# An antibody Fv against glutaredoxin 1

The starting design is an antibody Fv, its heavy chain (HC) and light chain (LC) set against a largely helical face of glutaredoxin 1. Structures and changes in binding are all computed, and none has been measured. Numbering is sequential along each chain.

Target: MDATIYTKENCVFCTRAKAVLEPYNPKILKLDEDFNREQFFEVFPTAKTFPQIIINGEKIGGFTELEQWMAFNKPDDSF

Starting design: VH: EVQLLESGGGLVQPGGSLRLSCAASGFTLSSYSMAWVRQAPGKGLEWVSLLTRIGGYTYYADSVKGRFTISRDNSKNTLFLQMNRLRVEDTAVYFCVREPLNYPGAFDLWGRGTLVTVSS VL: DIQMTQSPSTLSASVGDRVTMTCRASQTVYDYLAWYQQKPGKAPKLLIYQASSLQSGIPSRFSGSGSGTEFTLTISSLQPDDVATYYCQQSDSSYTFGLGTKVEIK

The predicted pose of the binder on its target:
């Protein structure tokens, strides 16, 4: 699995997303270190929250969508 | 009917230990992220700890880190809070709470609470 | 740590009045904001999640609005059953509750 997480400082759901994806060695990008707000909105023009997750080249959304994605695609890891 | 029922509260001296239990009925506890929230008498609400449904990761408020441990026993459908090195400031009603699947970060099911009193 | 400030601390109104209370975060919490109702001796009950979404089973006279740092809970027509303390809670950085707004009937 090829996973990327766009994160920010002091973000509960960024921390929880990293934990969920830890077994798959995700790429972690951090606001103001790896990208700025302008670059973020170029990739995610409608996103209003952090984190934002890309899996296998597809934008899957935020933390809620990640948990839903894991439940459907990785049921043994979720339950 | 879905329910959460806390037990194990009581009077304990500063420095003592206490273990709270939260029995879940009407749903499978391990299918949800679960948390503890406390309320000191006459005061507001304070989040204490969370146990995630995916991976079983644990998170704690700074005020309890290193002293409290959240855990679960899936065979008993029960959540626990082990409280060590208790302080007077830990005096509160402790609520077991459930995080909903469709919107994490809020708590849609609350137990009725169990009172912990820490007094010399 | 994010601080959550609720105002007013106490609100008195008549049955049928439109009631509004506010919750202010010390930094943006986006829409990671919930509202709870708590009656004396009872556990809190979730009213609003994601700033403006009404929880299942909650009367439609309750509504939430706002985003970022400023949030409002509105009761369109106050009922006797609405006498309670109302708490906001953010979940962007940790989980922080406001100190509550106590609603009373005149």

Target R16 is central, forming a salt bridge with HC E99 and hydrogen bonds with HC S33 and LC Y95. From CDR-H2, HC R53 pairs with target E67, while HC I54, Y57 and Y59 lie along the helix carrying target T15, R16, A19 and V20. HC P104, in CDR-H3, rests on target F13, F63 and T64. LC Y30 and Y32 cover target T49, and LC D92 pairs with target K8. Each round alters the parent sequence, meaning the best design so far.

## CDR-H2 and its neighbors

In round 1, HC L50→V/HC R53→I/LC S93→L is predicted to weaken binding greatly. In the parent, HC L50 grazes target R16, HC R53 meets target E67 and F79, and LC S93 lies against target N10. The variant has no reliable placement, so no single swap can be blamed.

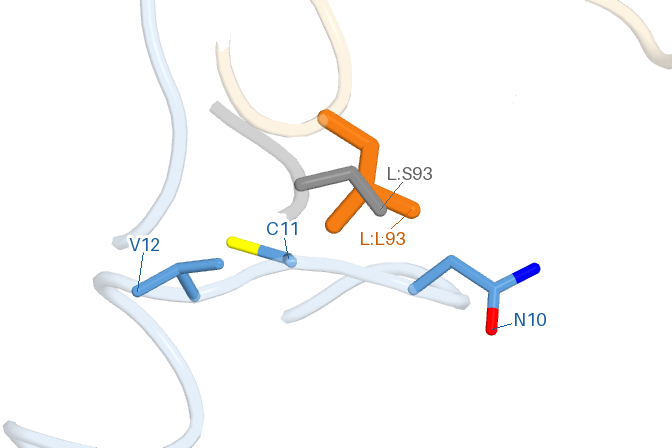
LC S93→L near target N10, C11 and V12, with the old side chain gray, the new one orange and target residues blue. Throughout, dashed lines are the polar contacts of just the one model drawn; only those that persist from model to model count as bonds in the text.

Round 2, HC R53→T/HC Y57→F, is also computed to be strongly unfavorable. Threonine cannot keep the salt bridge to target E67, and phenylalanine lacks the hydroxyl of HC Y57, which hydrogen-bonds to target E22 and the A19 backbone. With no dependable pose, the cause stays open. The starting design remains the parent.

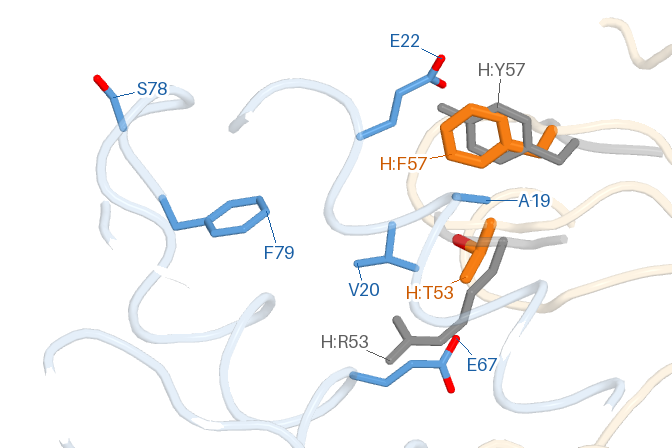
HC Y57→F and HC R53→T, with target A19, E22, E67 and F79.

In round 3, HC Y57→H is expected to help, and it becomes the parent sequence. Histidine still lies against target A19 but drops the tyrosine's hydrogen bonds, while HC R53 gains packing on target E67. The smaller ring may let the loop settle better, though the contacts do not fully explain the gain.

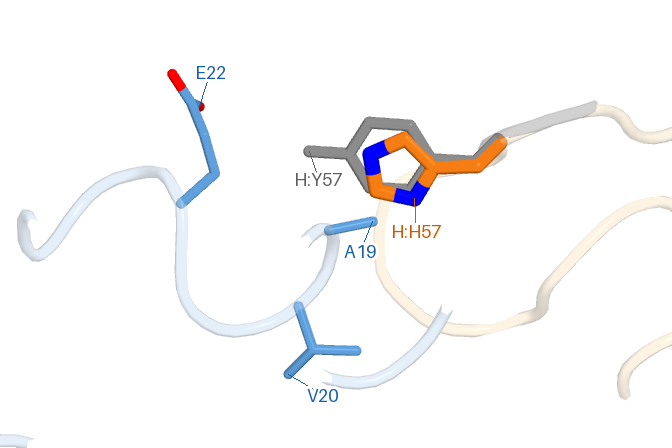
HC Y57→H beside target A19, V20 and E22.

## The helix carrying target T64, E67 and Q68

With HC R53→H/HC N102→T, round 4 is less likely to bind, by the model, and is dropped. The shorter, mostly neutral histidine only brushes target E67, where arginine both packed and formed a salt bridge. Threonine gives up the hydrogen bond from HC N102 to target Q68 and just reaches target T64. Either loss could contribute.

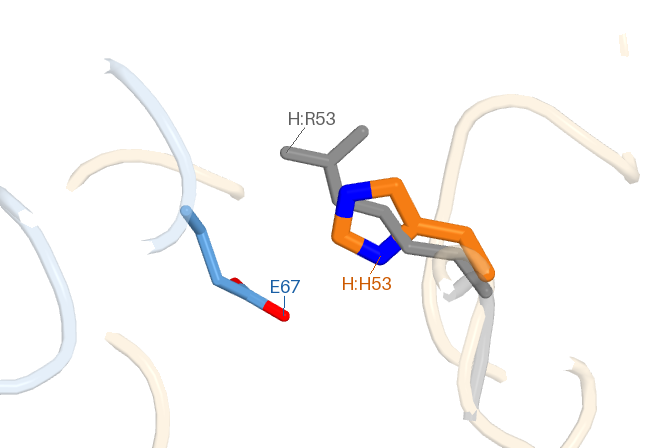
HC R53→H next to target E67.

Round 5 tests HC N102→Q alone, and predicted binding is about unchanged. The longer amide loses the hydrogen bond to target Q68 and only skims T64 and Q68, which suggests that the bond is worth little. The parent is retained.

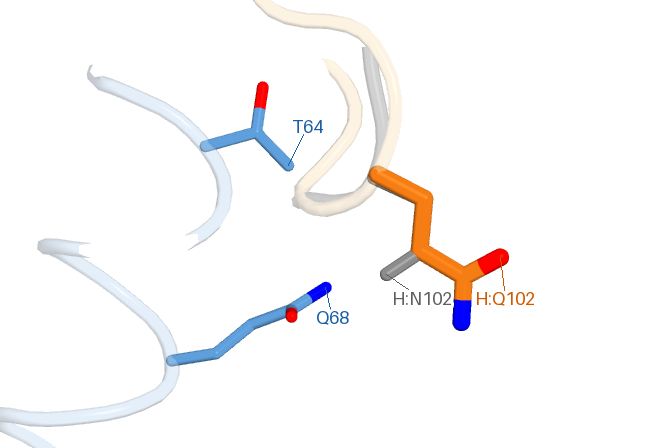
HC N102→Q near target T64 and Q68.

## Contacts across both chains

In round 6, HC Y59→Q/LC Y30→N/LC D92→K is expected to hurt badly, and no convincing pose emerges. The swaps remove the HC ring on target T15 and R16 and the LC ring on target K8 and T49. They also replace the aspartate paired with target K8 by a like charge. Repulsion is plausible but is not tested separately.

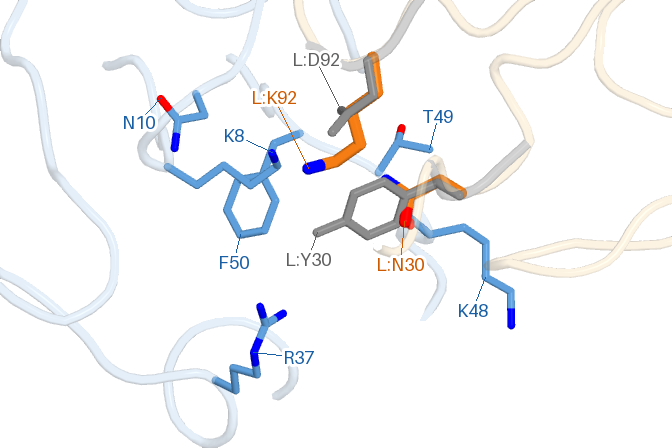
LC D92→K and LC Y30→N, laid onto the earlier design's pose, with target K8, N10 and T49.

Round 7, HC R53→L/HC Y59→F/LC Y32→I, is computed to be roughly neutral and is not adopted. HC L53 packs against target E67 without a salt bridge, and HC F59 still covers target T15 and R16. LC I32 keeps contact with target F13 and T49 but loses the hydrogen bond to the F50 backbone. Elsewhere, HC I54 shifts from target E67 to M70, and the HC L101 backbone bonds to target Q68. The lost polar contacts appear dispensable when packing survives, although the new contacts may compensate.

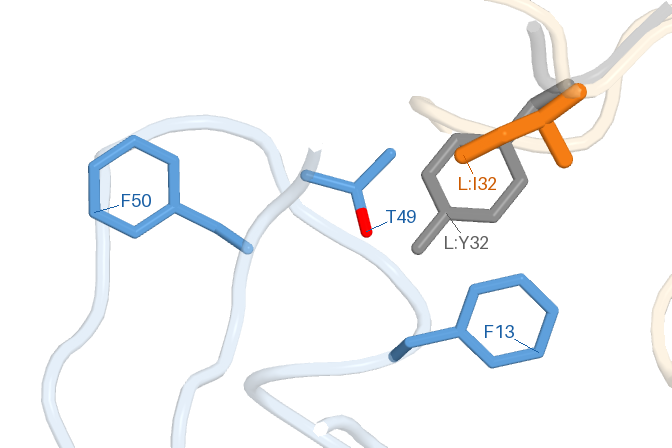
LC Y32→I against target F13, T49 and F50.

HC P104→G, in round 8, is predicted to weaken binding sharply and cannot be placed with confidence. Proline fits against target F13, F63 and T64 and restrains the CDR-H3 backbone. Glycine offers neither a nonpolar surface nor rigidity, and both probably matter.

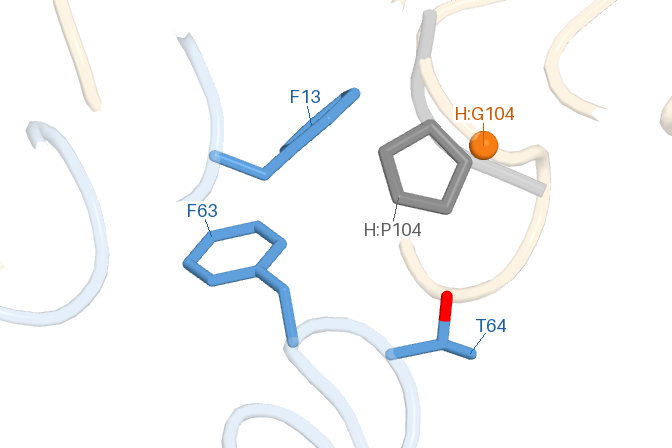
HC P104→G at target F13, F63 and T64.

Round 9, HC T52→S/HC I54→L/HC H57→Y, is far less likely to bind, by the model. In the parent, HC T52 grazes target R16, HC I54 sits on target V20 and E67, and HC H57 covers target A19. The variant has no trustworthy pose. Reversing round 3 may account for some of the loss, but reshaping the other positions could matter too.

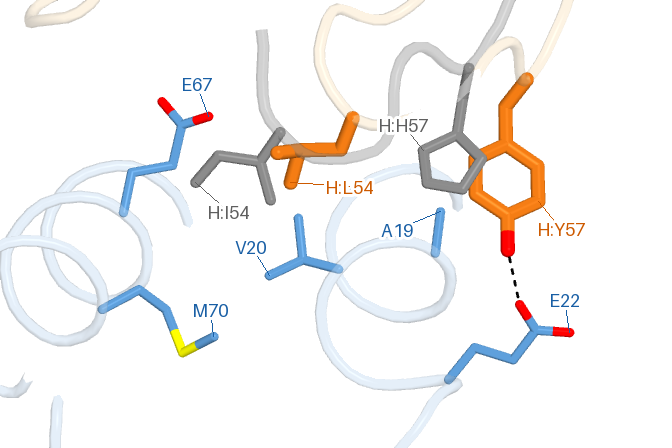
HC I54→L and HC H57→Y, with target A19, V20, E22 and E67.

## The light chain near target K8 and F13

In round 10, LC Y30→E leaves predicted binding much as it was. Glutamate replaces ring packing on target K8 with a salt bridge, stays against T49 and hydrogen-bonds to the F50 backbone, while HC P104 loses contact with target T64. Gains and losses may cancel, and the swap is not kept at this stage.

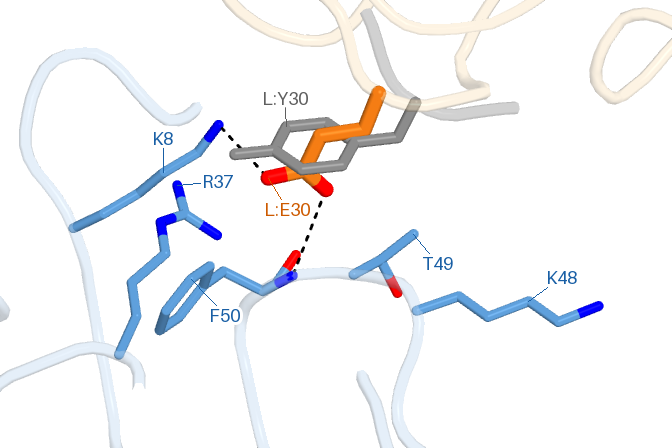
LC Y30→E among target K8, R37, T49 and F50.

LC S91→P, in round 11, is computed to be highly unfavorable, with no reliable pose. The serine hardly touches target V12 and F13, so lost contact is a poor explanation. Proline may instead distort CDR-L3, where neighboring LC D92 makes a backbone hydrogen bond with target V12.

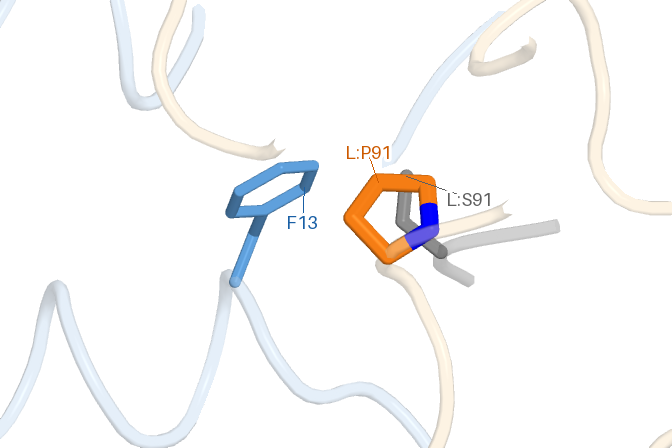
LC S91→P near target F13.

Round 12, HC N102→Q/LC Y30→E/LC Y32→L, is predicted to strengthen binding, and all three swaps enter the parent sequence. LC E30 now forms salt bridges with target K8 and R37 while staying on T49. LC L32 packs on target F13 and T49 without the tyrosine's bond to the F50 backbone. HC Q102 loses the bond to target Q68 and skims T64. The first two swaps were each neutral alone, so the gain could come from leucine or from the combination.

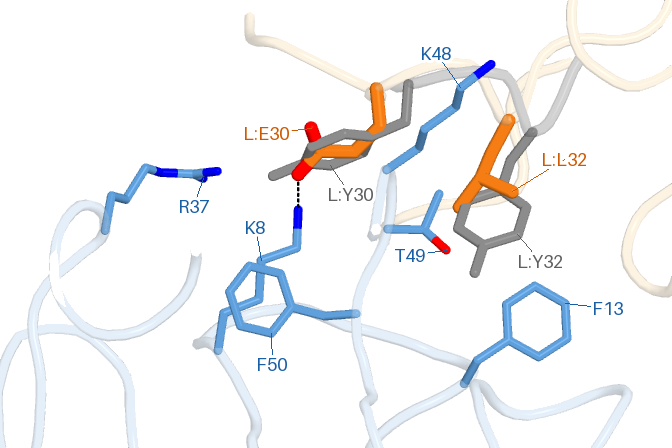
LC Y30→E and LC Y32→L, with target K8, F13, R37 and T49.

## Around target F13 and R16

Round 13 applies HC P104→G to this parent, and it is expected to hurt. Packing on target F13, F63 and T64 shrinks to a slight touch on F13. HC L101 moves against target T64 and E67, and HC T52 against R16, apparently without making up the loss. Proline stays.

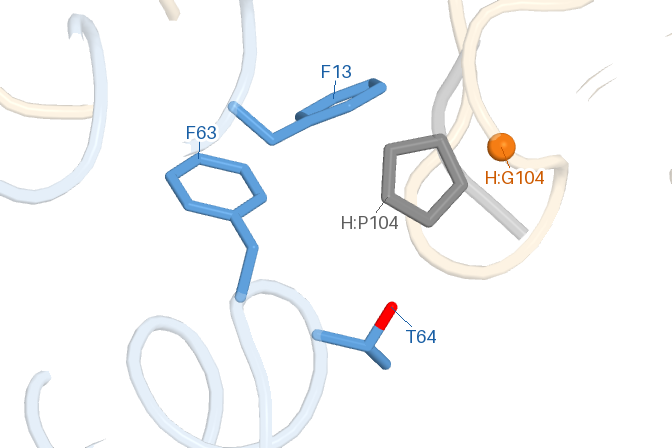
HC P104→G beside target F13, F63 and T64.

In round 14, HC Y59→R/HC P104→N is much less likely to bind, by the model, and has no dependable placement. Arginine would put a positive charge where the ring lay on target T15 and R16. Asparagine would set a polar amide against target F13 and F63. Either mismatch could be responsible.

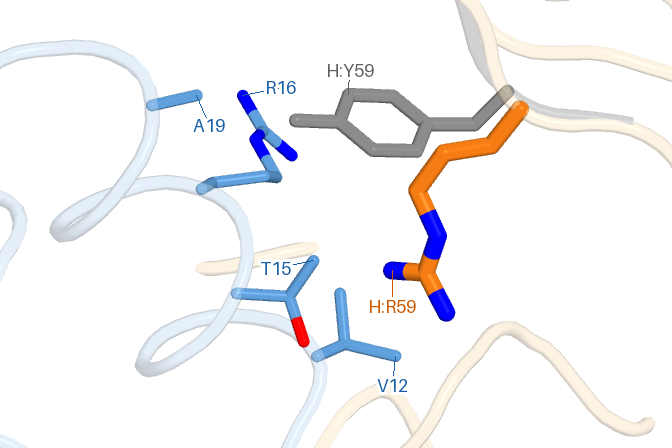
HC Y59→R, laid onto the earlier design's pose, with target V12, T15, R16 and A19.

Round 15, HC Y59→G/HC L101→Y, is predicted to weaken binding substantially. Glycine keeps no stable contact where tyrosine covered target T15 and R16, and HC Y101 only grazes target T64, as leucine did. HC H57 gains a bond to the target A19 backbone, but LC E30 loses its salt bridge to target R37. The missing ring is the likelier cause, since phenylalanine was tolerated in round 7, though it is not isolated.

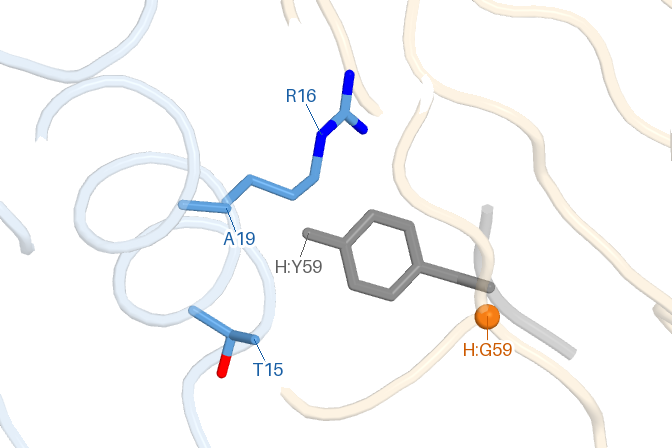
HC Y59→G at target T15, R16 and A19.

HC L50→F, in round 16, is computed to be very unfavorable and is discarded. Both side chains pack against target R16, so the contacts do not explain the result. The larger ring may crowd the arginine or the surrounding antibody residues.

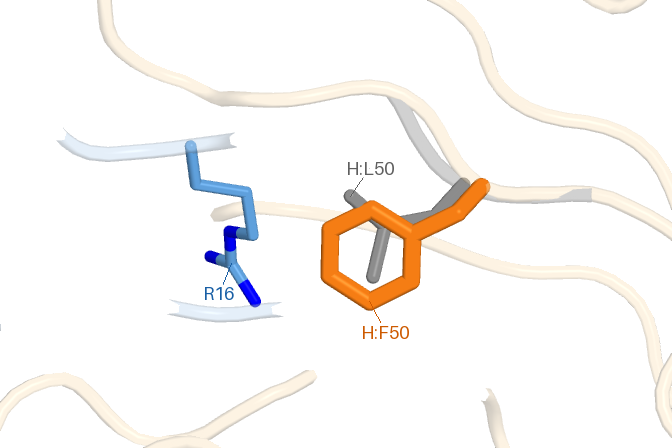
HC L50→F against target R16.

In round 17, HC T52→D/LC S93→T is expected to help, and both swaps are carried forward. Where threonine hardly reached target R16, HC D52 forms a salt bridge, although it also lies near the like charge of target E67. LC T93 rests on target N10 as serine did. The salt bridge is the more evident explanation, but neither swap is tested alone.

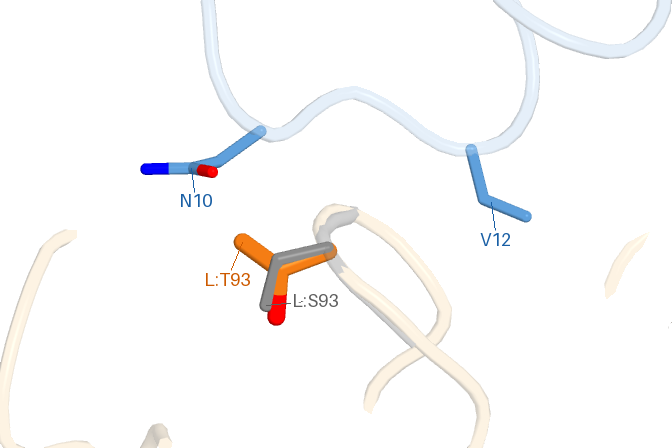
LC S93→T beside target N10 and V12.

Round 18, HC P104→L/HC G105→N/LC S94→R, is expected to hurt severely and is not kept. HC L104 retains target F13 and F63 and adds T64, while HC N105 packs on F13, which glycine only brushed. LC R94 remains marginal at target V12, and LC T93 gains a bond to the target N10 backbone. These contacts do not account for the loss. Replacing both proline and glycine may disturb the shape of CDR-H3.

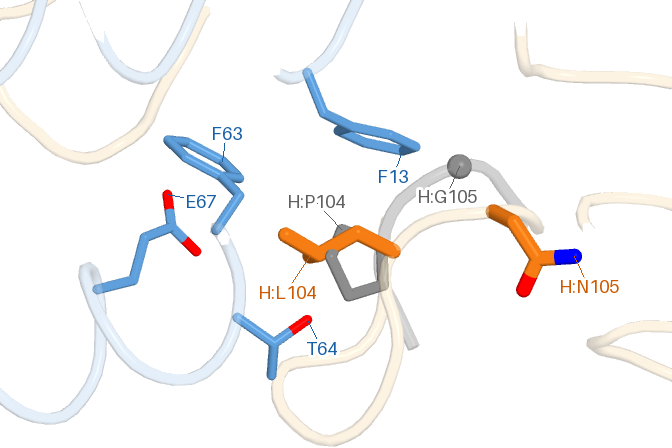
HC P104→L and HC G105→N, with target F13, F63, T64 and E67.

## The complex as a whole

The best design comes from round 17 and carries HC T52→D/HC Y57→H/HC N102→Q/LC Y30→E/LC Y32→L/LC S93→T. It is far more likely to bind than the start, by the model, and its interface is confidently predicted.

Final design: VH: EVQLLESGGGLVQPGGSLRLSCAASGFTLSSYSMAWVRQAPGKGLEWVSLLDRIGGHTYYADSVKGRFTISRDNSKNTLFLQMNRLRVEDTAVYFCVREPLQYPGAFDLWGRGTLVTVSS VL: DIQMTQSPSTLSASVGDRVTMTCRASQTVEDLLAWYQQKPGKAPKLLIYQASSLQSGIPSRFSGSGSGTEFTLTISSLQPDDVATYYCQQSDTSYTFGLGTKVEIK

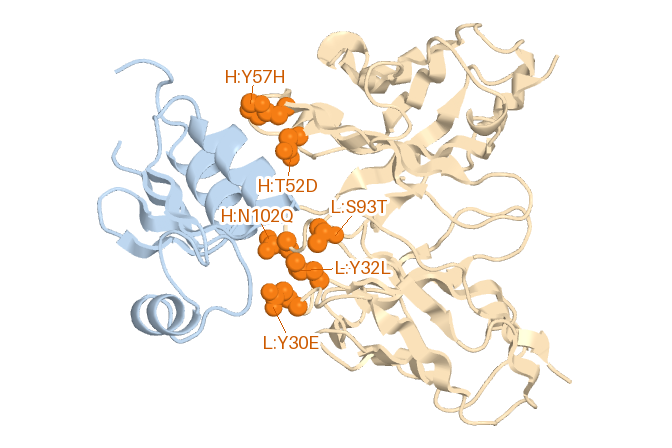
The whole final complex, with the target pale blue, the binder pale orange and side chains that differ from the start as orange spheres.

The predictions favor acidic side chains facing the target's basic ones: HC D52 and E99 at target R16, LC D92 at K8, and LC E30 between K8 and R37. Around target R16 they also favor leucine at HC 50 and an aromatic ring at HC 59, with LC Y95 supplying a hydrogen bond. Target F13 suits nonpolar partners, namely proline at HC 104 and, in combination, leucine at LC 32. Along CDR-H2, the favored residues are HC H57 on target A19, HC I54 on V20 and HC R53 on E67, although leucine at HC 53 is tolerated in one combination.

The clearest things to avoid, by the model, are glycine at HC 104, phenylalanine at HC 50 and proline at LC 91. Losing the ring at HC 59 or reversing the charge at LC 92 also looks unfavorable, though those swaps appear only alongside others.